Q: The target is a DUF4258 domain-containing protein from Oscillatoriophycideae, possibly a single domain of it.

Target sequence: MNFKLSFHAQEQLATRALPLYLVEMVLENPQQIVESEGAKVYQSQFDYNGKMQLLRVVVNDQVDPMVVVTIYVTSKIDKYWSRKS

Starting minibinder: MSEFARKLSDYFTEEELDRFSERELEVLAEALEAAKEFGKLGNRKDVVQAFANFVGEVIKERGIEDDERMDRIMIAIVGLWNRYMAKLAQ

Where do they meet?

A: Binder helices 4 and 5 cover a valine-rich patch of target strands, bordered by charged residues. Every structure and outcome here comes from prediction rather than experiment. Each variant mutates the parent sequence, the best binder so far, and is compared with it.

Q: What does E68V do in helix 5?

A: E68 touches target Y72, hydrogen-bonds to Y80 and forms salt bridges with K76 and K79. The variant scores far below the parent sequence. No reliable binding pose emerges, probably because valine cannot replace those polar links.

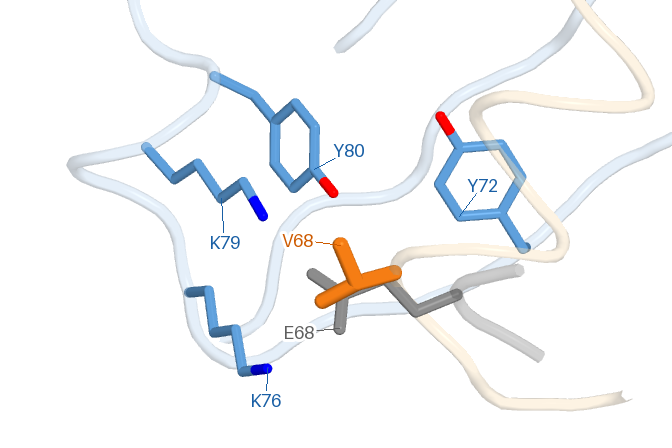
E68V, with the old side chain gray, the new one orange, and target Y72, K76, K79 and Y80 blue. In every panel, a dashed line is a polar contact in that particular model; the text follows the consensus of the predictions, so the two can differ.

Q: And N53L, in helix 4?

A: N53 rests against target F7 and hydrogen-bonds to its backbone. Leucine is computed to be highly unfavorable. The binder's placement becomes uncertain, plausibly because a hydrocarbon side chain cannot make that bond.

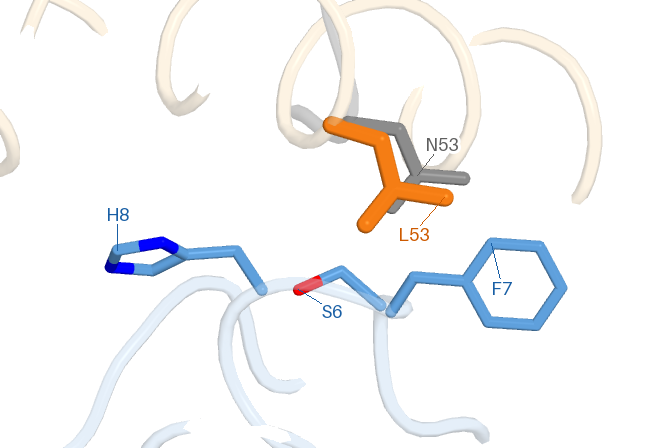
N53L laid onto the earlier pose, beside target S6, F7 and H8.

Q: What about N82T?

A: N82, in helix 5, hydrogen-bonds to the backbone of target G38. Threonine ranks far worse. The model cannot dock it confidently; though polar, it may be too short to reach.

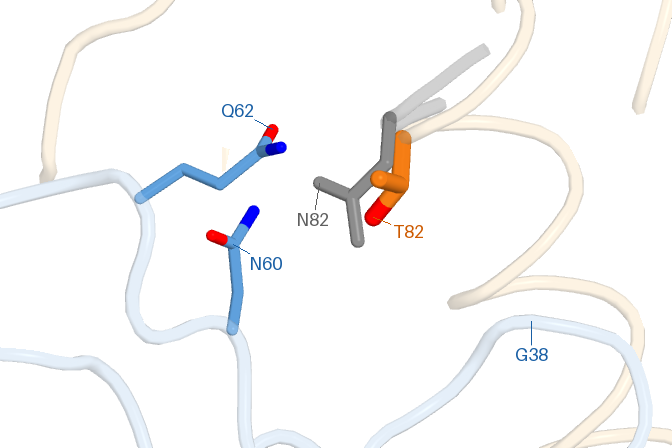
N82T near target G38, N60 and Q62.

Q: How do K45M, E68F and W81N fare together?

A: K45 lies against target K4, P65 and V67, E68 holds its lysine and tyrosine partners, and W81 grazes target N60. By the model, binding is much less likely. No dependable pose remains. Losing E68 could suffice, but the effects are not separated.

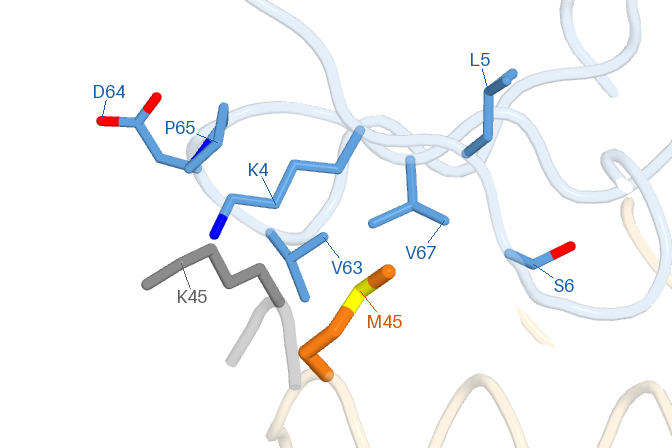
K45M near target K4, P65 and V67.

Q: What happens with R44S?

A: R44, in the loop before helix 4, only brushes target V63. This variant scores far above the parent sequence and replaces it. Serine makes equally little contact, but binder K45 now reaches target D64, and binder N82 hydrogen-bonds to target N60. Removing a bulky cation may let the helices settle.

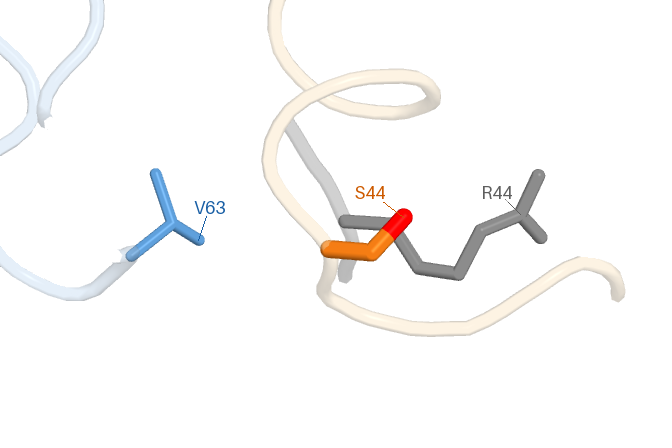
R44S beside target V63.

Q: And its neighbor, K45A?

A: K45, in helix 4, touches target K4, D64 and P65. Alanine ranks better and is carried forward. It fits against target K4, V63 and P65, perhaps easing crowding and repulsion near K4.

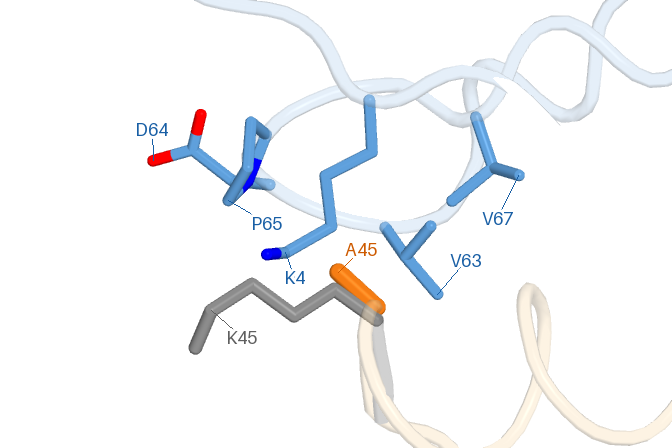
K45A among target K4, V63, D64 and P65.

Q: What does A45R do there?

A: Alanine sits against target K4, V63 and P65. Arginine is predicted to destabilize the complex greatly. It puts positive charge beside target K4, which loses its salt bridge with binder D46, so repulsion probably contributes.

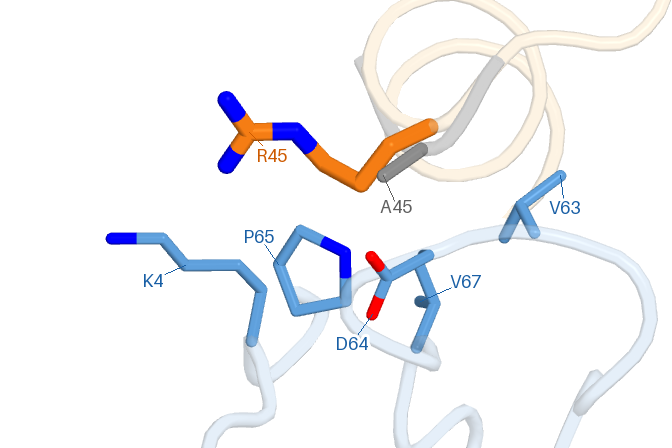
A45R among target K4, V63, P65 and V67.

Q: How about A45P, D71E and G79L?

A: A45 has those same neighbors. In helix 5, D71 pairs with target R56 and touches Y72, while G79 skims target E37 to A39. The ranking hardly moves. Proline adds target D64, glutamate adds V58 and leucine covers E37 to A39, but losses elsewhere may offset this. None is kept.

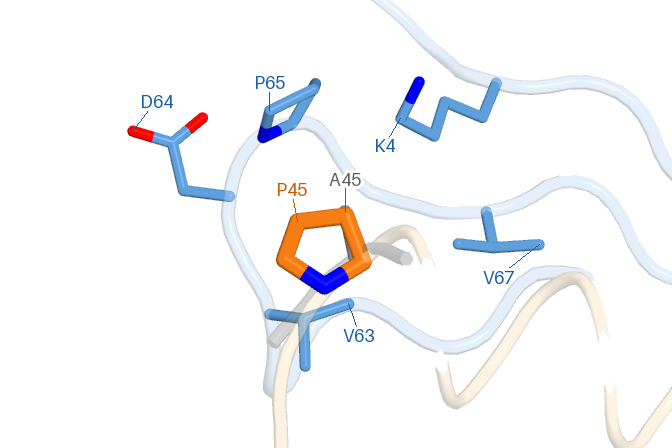
A45P near target K4, V63, D64 and P65.

Q: What about D67V?

A: D67, in helix 5, forms a salt bridge with target R16 and touches Y72. The mutation is computed to be unfavorable. Valine keeps only Y72, and binder E68 loses its bridge to target K76, suggesting a disturbance beyond one ion pair.

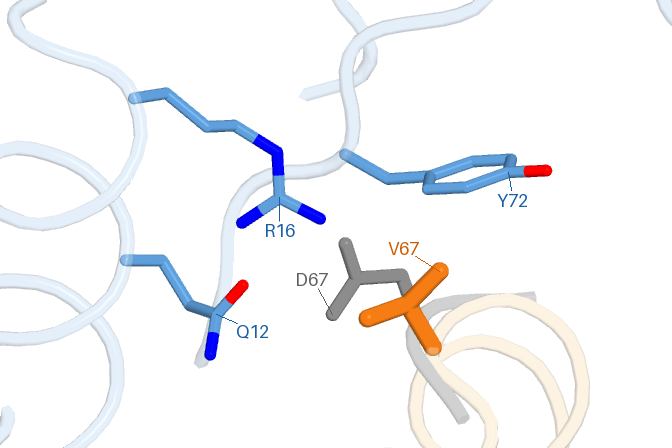
D67V near target Q12, R16 and Y72.

Q: And N53E, E68K and A76L?

A: N53 bonds to the target F7 backbone, E68 pairs with target K76 and K79, and A76 grazes target E37. The combination ranks worse. Glutamate retains the backbone bond and leucine meets E37, but binder K68 faces target K79, a likely source of repulsion.

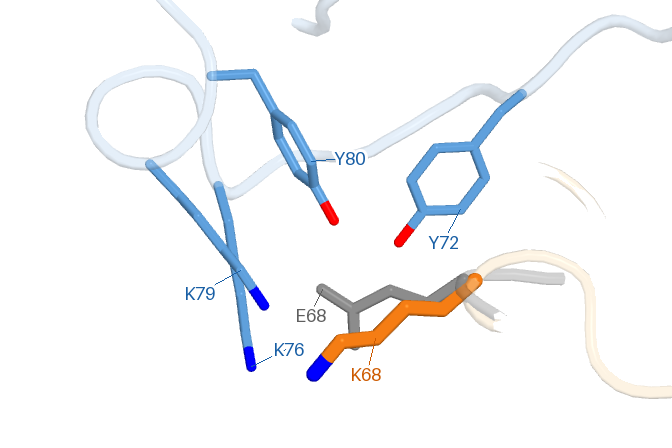
E68K near target Y72, K76, K79 and Y80.

Q: What does G79A do alone?

A: G79 scarcely reaches target E37, G38 and A39. Alanine scores level with the parent sequence and is not kept. Its methyl touches E37, apparently adding little.

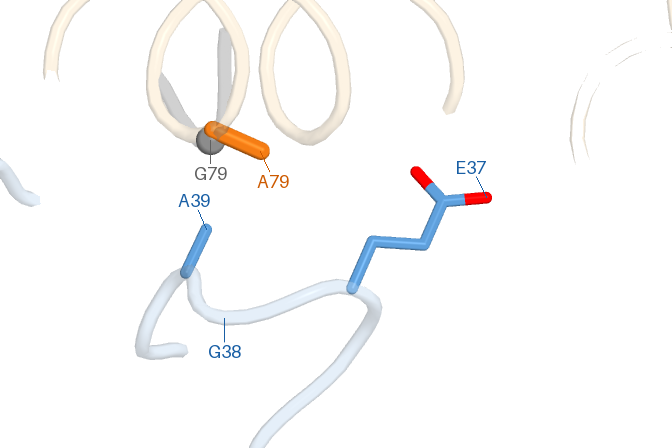
G79A beside target E37, G38 and A39.

Q: How do E16K, N53F and D67Q compare?

A: E16, in helix 2, touches target E37; N53 bonds to target F7, and D67 pairs with target R16. This variant is far less likely to bind, by the model. Lysine gains a bridge to E37, but phenylalanine loses the backbone bond and glutamine only hydrogen-bonds to R16. Those losses probably dominate.

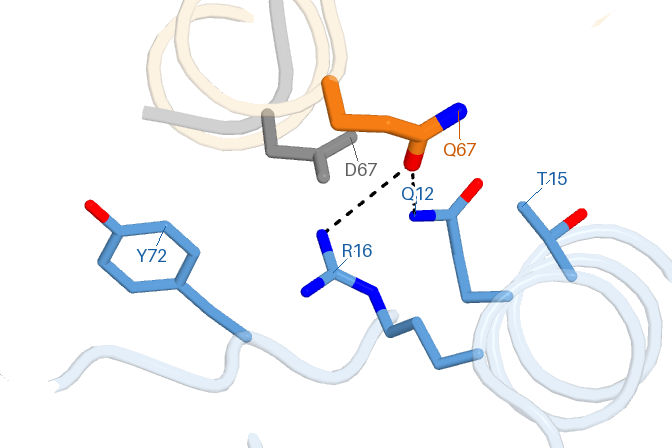
D67Q near target Q12, T15, R16 and Y72.

Q: What about D71E, A76G and I77Q, all in helix 5?

A: D71 contacts target R56 and Y72, A76 brushes target E37, and I77 has no steady target partner. The set is predicted to stabilize the complex and joins the parent sequence. Glutamate keeps the R56 bridge and lies along R56, V58 and Y72; glycine makes no lasting contact, and glutamine grazes target V69. Binder F20 and R72 also engage target E37. Glutamate's reach may help, but it also appears in the earlier neutral set, so no single mutation earns the credit.

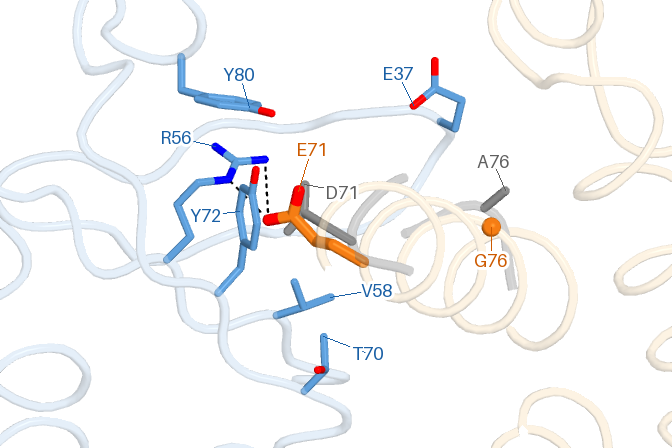
D71E and A76G with target E37, R56, V58 and Y72.

Q: And R19M, S44D and Q49K?

A: R19, in helix 2, pairs with target E37, and S44 skims target V63. Q49, in helix 4, touches target K4 and bonds to the L5 backbone. The variant ranks far worse. The pose shifts, methionine touches E37 without a bridge, and the other two lose steady contact. Altered charges around target E37 and K4 may be responsible.

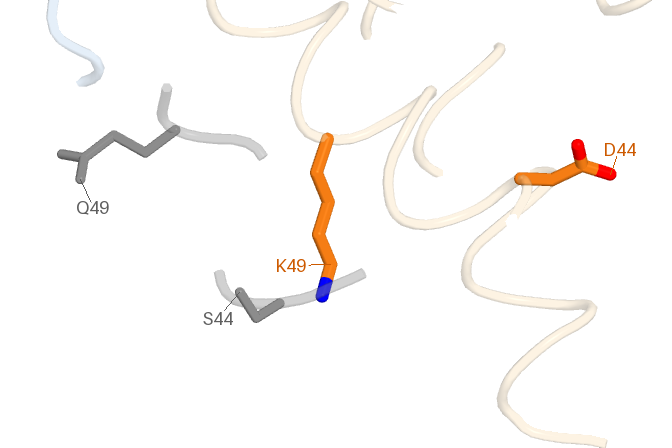
Q49K and S44D, with the old binder laid onto the new pose and no target residue close enough to draw.

Q: What comes of D46W, Q49F and K60N in helix 4?

A: D46 and K60 form salt bridges with target K4 and E11, and Q49 bonds to target L5. The computed effect is neutral, so the parent sequence stays. All three links disappear, but phenylalanine spreads over target K4 to F7 and V67, possibly compensating.

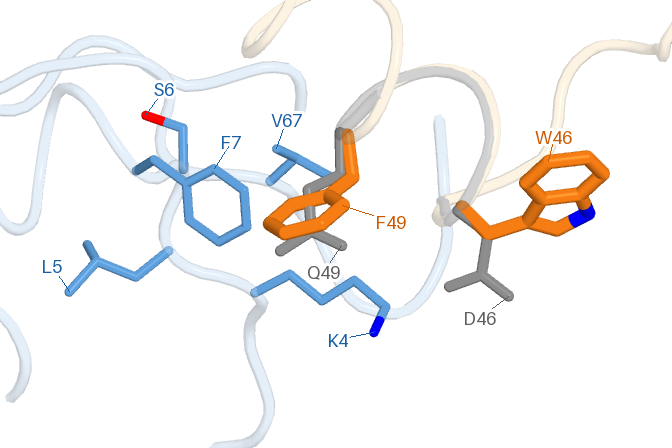
Q49F and D46W near target K4, L5, S6, F7 and V67.

Q: How about A45K, V48F and D67P?

A: A45 touches target K4, V63 and P65; V48 meets target N60, V63 and V67; D67 pairs with target R16. The variant scores about the same and is not adopted. Lysine adds target D64 and V67, and phenylalanine adds V69, while bridges to K4 and R16 vanish. Extra packing may balance those costs.

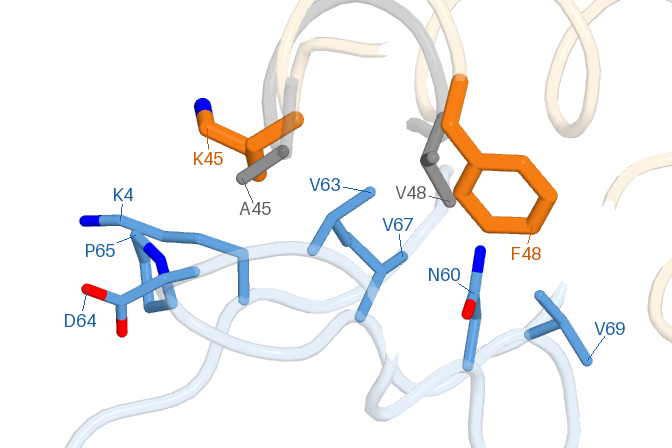
A45K and V48F near target K4, V63, D64, V67 and V69.

Q: And E16R, E68I and M74R?

A: E16 touches target E37, E68 bonds to target K79 and Y80, and M74, in helix 5, nestles against target H8, V69 and T70. The trio is computed to be strongly unfavorable. It has no trustworthy pose; losing glutamate and forcing charge into methionine's niche are both plausible causes.

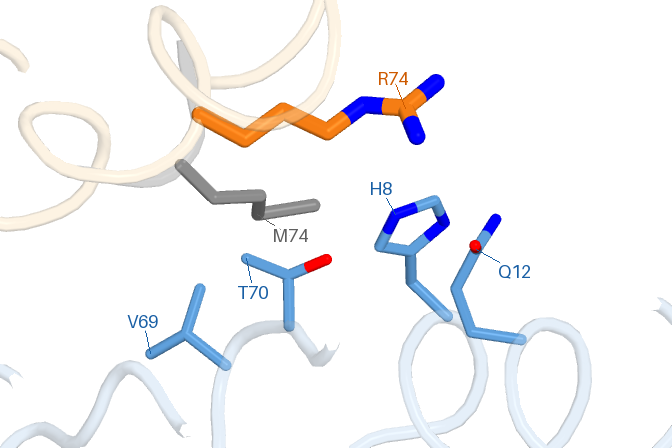
M74R near target H8, Q12, V69 and T70.

Q: What does Q49G do?

A: Q49 contacts target K4 and the L5 backbone. Glycine ranks about equally, leaving the parent sequence in place. It merely grazes target V67, so the backbone bond seems dispensable.

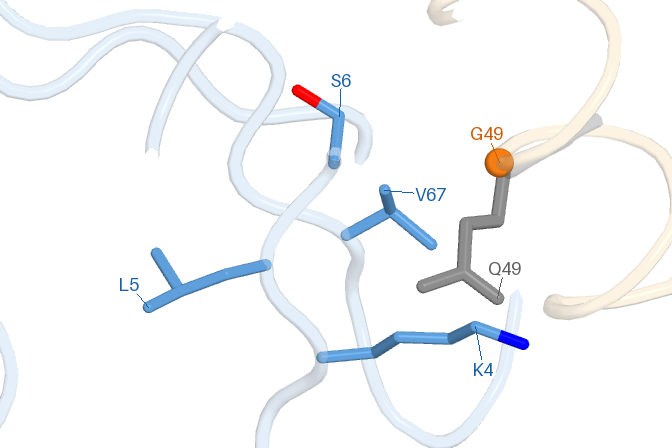
Q49G near target K4, L5, S6 and V67.

Q: And F20W?

A: F20, in a binder loop, leans on target E37. Predicted stability is essentially unchanged, and phenylalanine stays. Tryptophan touches the same residue, its larger ring apparently offering nothing extra.

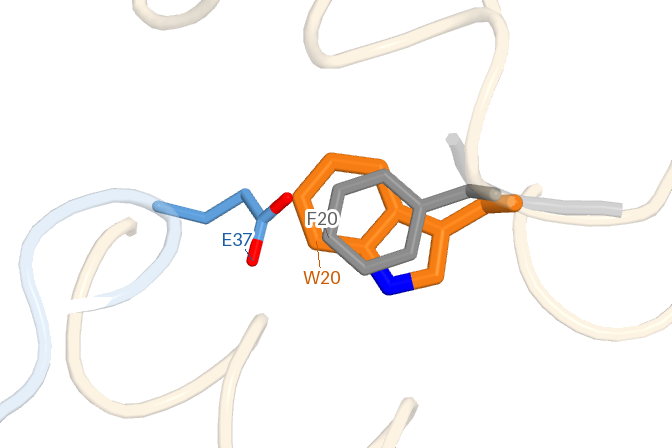
F20W beside target E37.

Q: Which design ranks best overall?

A: The one carrying R44S, K45A, D71E, A76G and I77Q. It scores far above the start, with a confidently predicted interface.

Its sequence: MSEFARKLSDYFTEEELDRFSERELEVLAEALEAAKEFGKLGNSADVVQAFANFVGEVIKERGIEDDERMERIMIGQVGLWNRYMAKLAQ

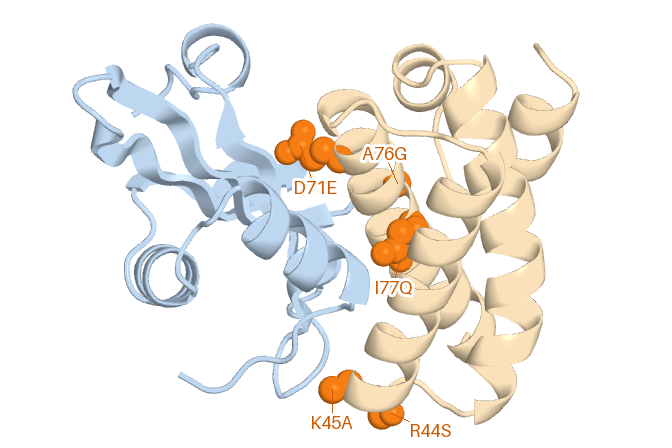
The final complex, with the target pale blue, the binder pale orange and side chains differing from the start as orange spheres.

Q: What does this target want from a binder?

A: The predictions favor a nonpolar center with polar anchors. Binder V48, M74, I75 and V78 cover the target's strands, though none is varied alone. Single mutations support asparagines at binder 53 and 82 for hydrogen bonds, and acids at 67 and 68 facing target R16 and K79. The best design also pairs E71 with target R56, and R19 and R72 with target E37.

Small, uncharged residues are favored at binder 44 and 45, although lysine at 45 and proline at 67 are tolerated together with V48F. Binder positions 20, 49 and 79 allow some variety. The predictions argue against arginine at 44 or 45, hydrophobic residues at 53 or 68, valine at 67, threonine at 82 and, less certainly, lysine at 68.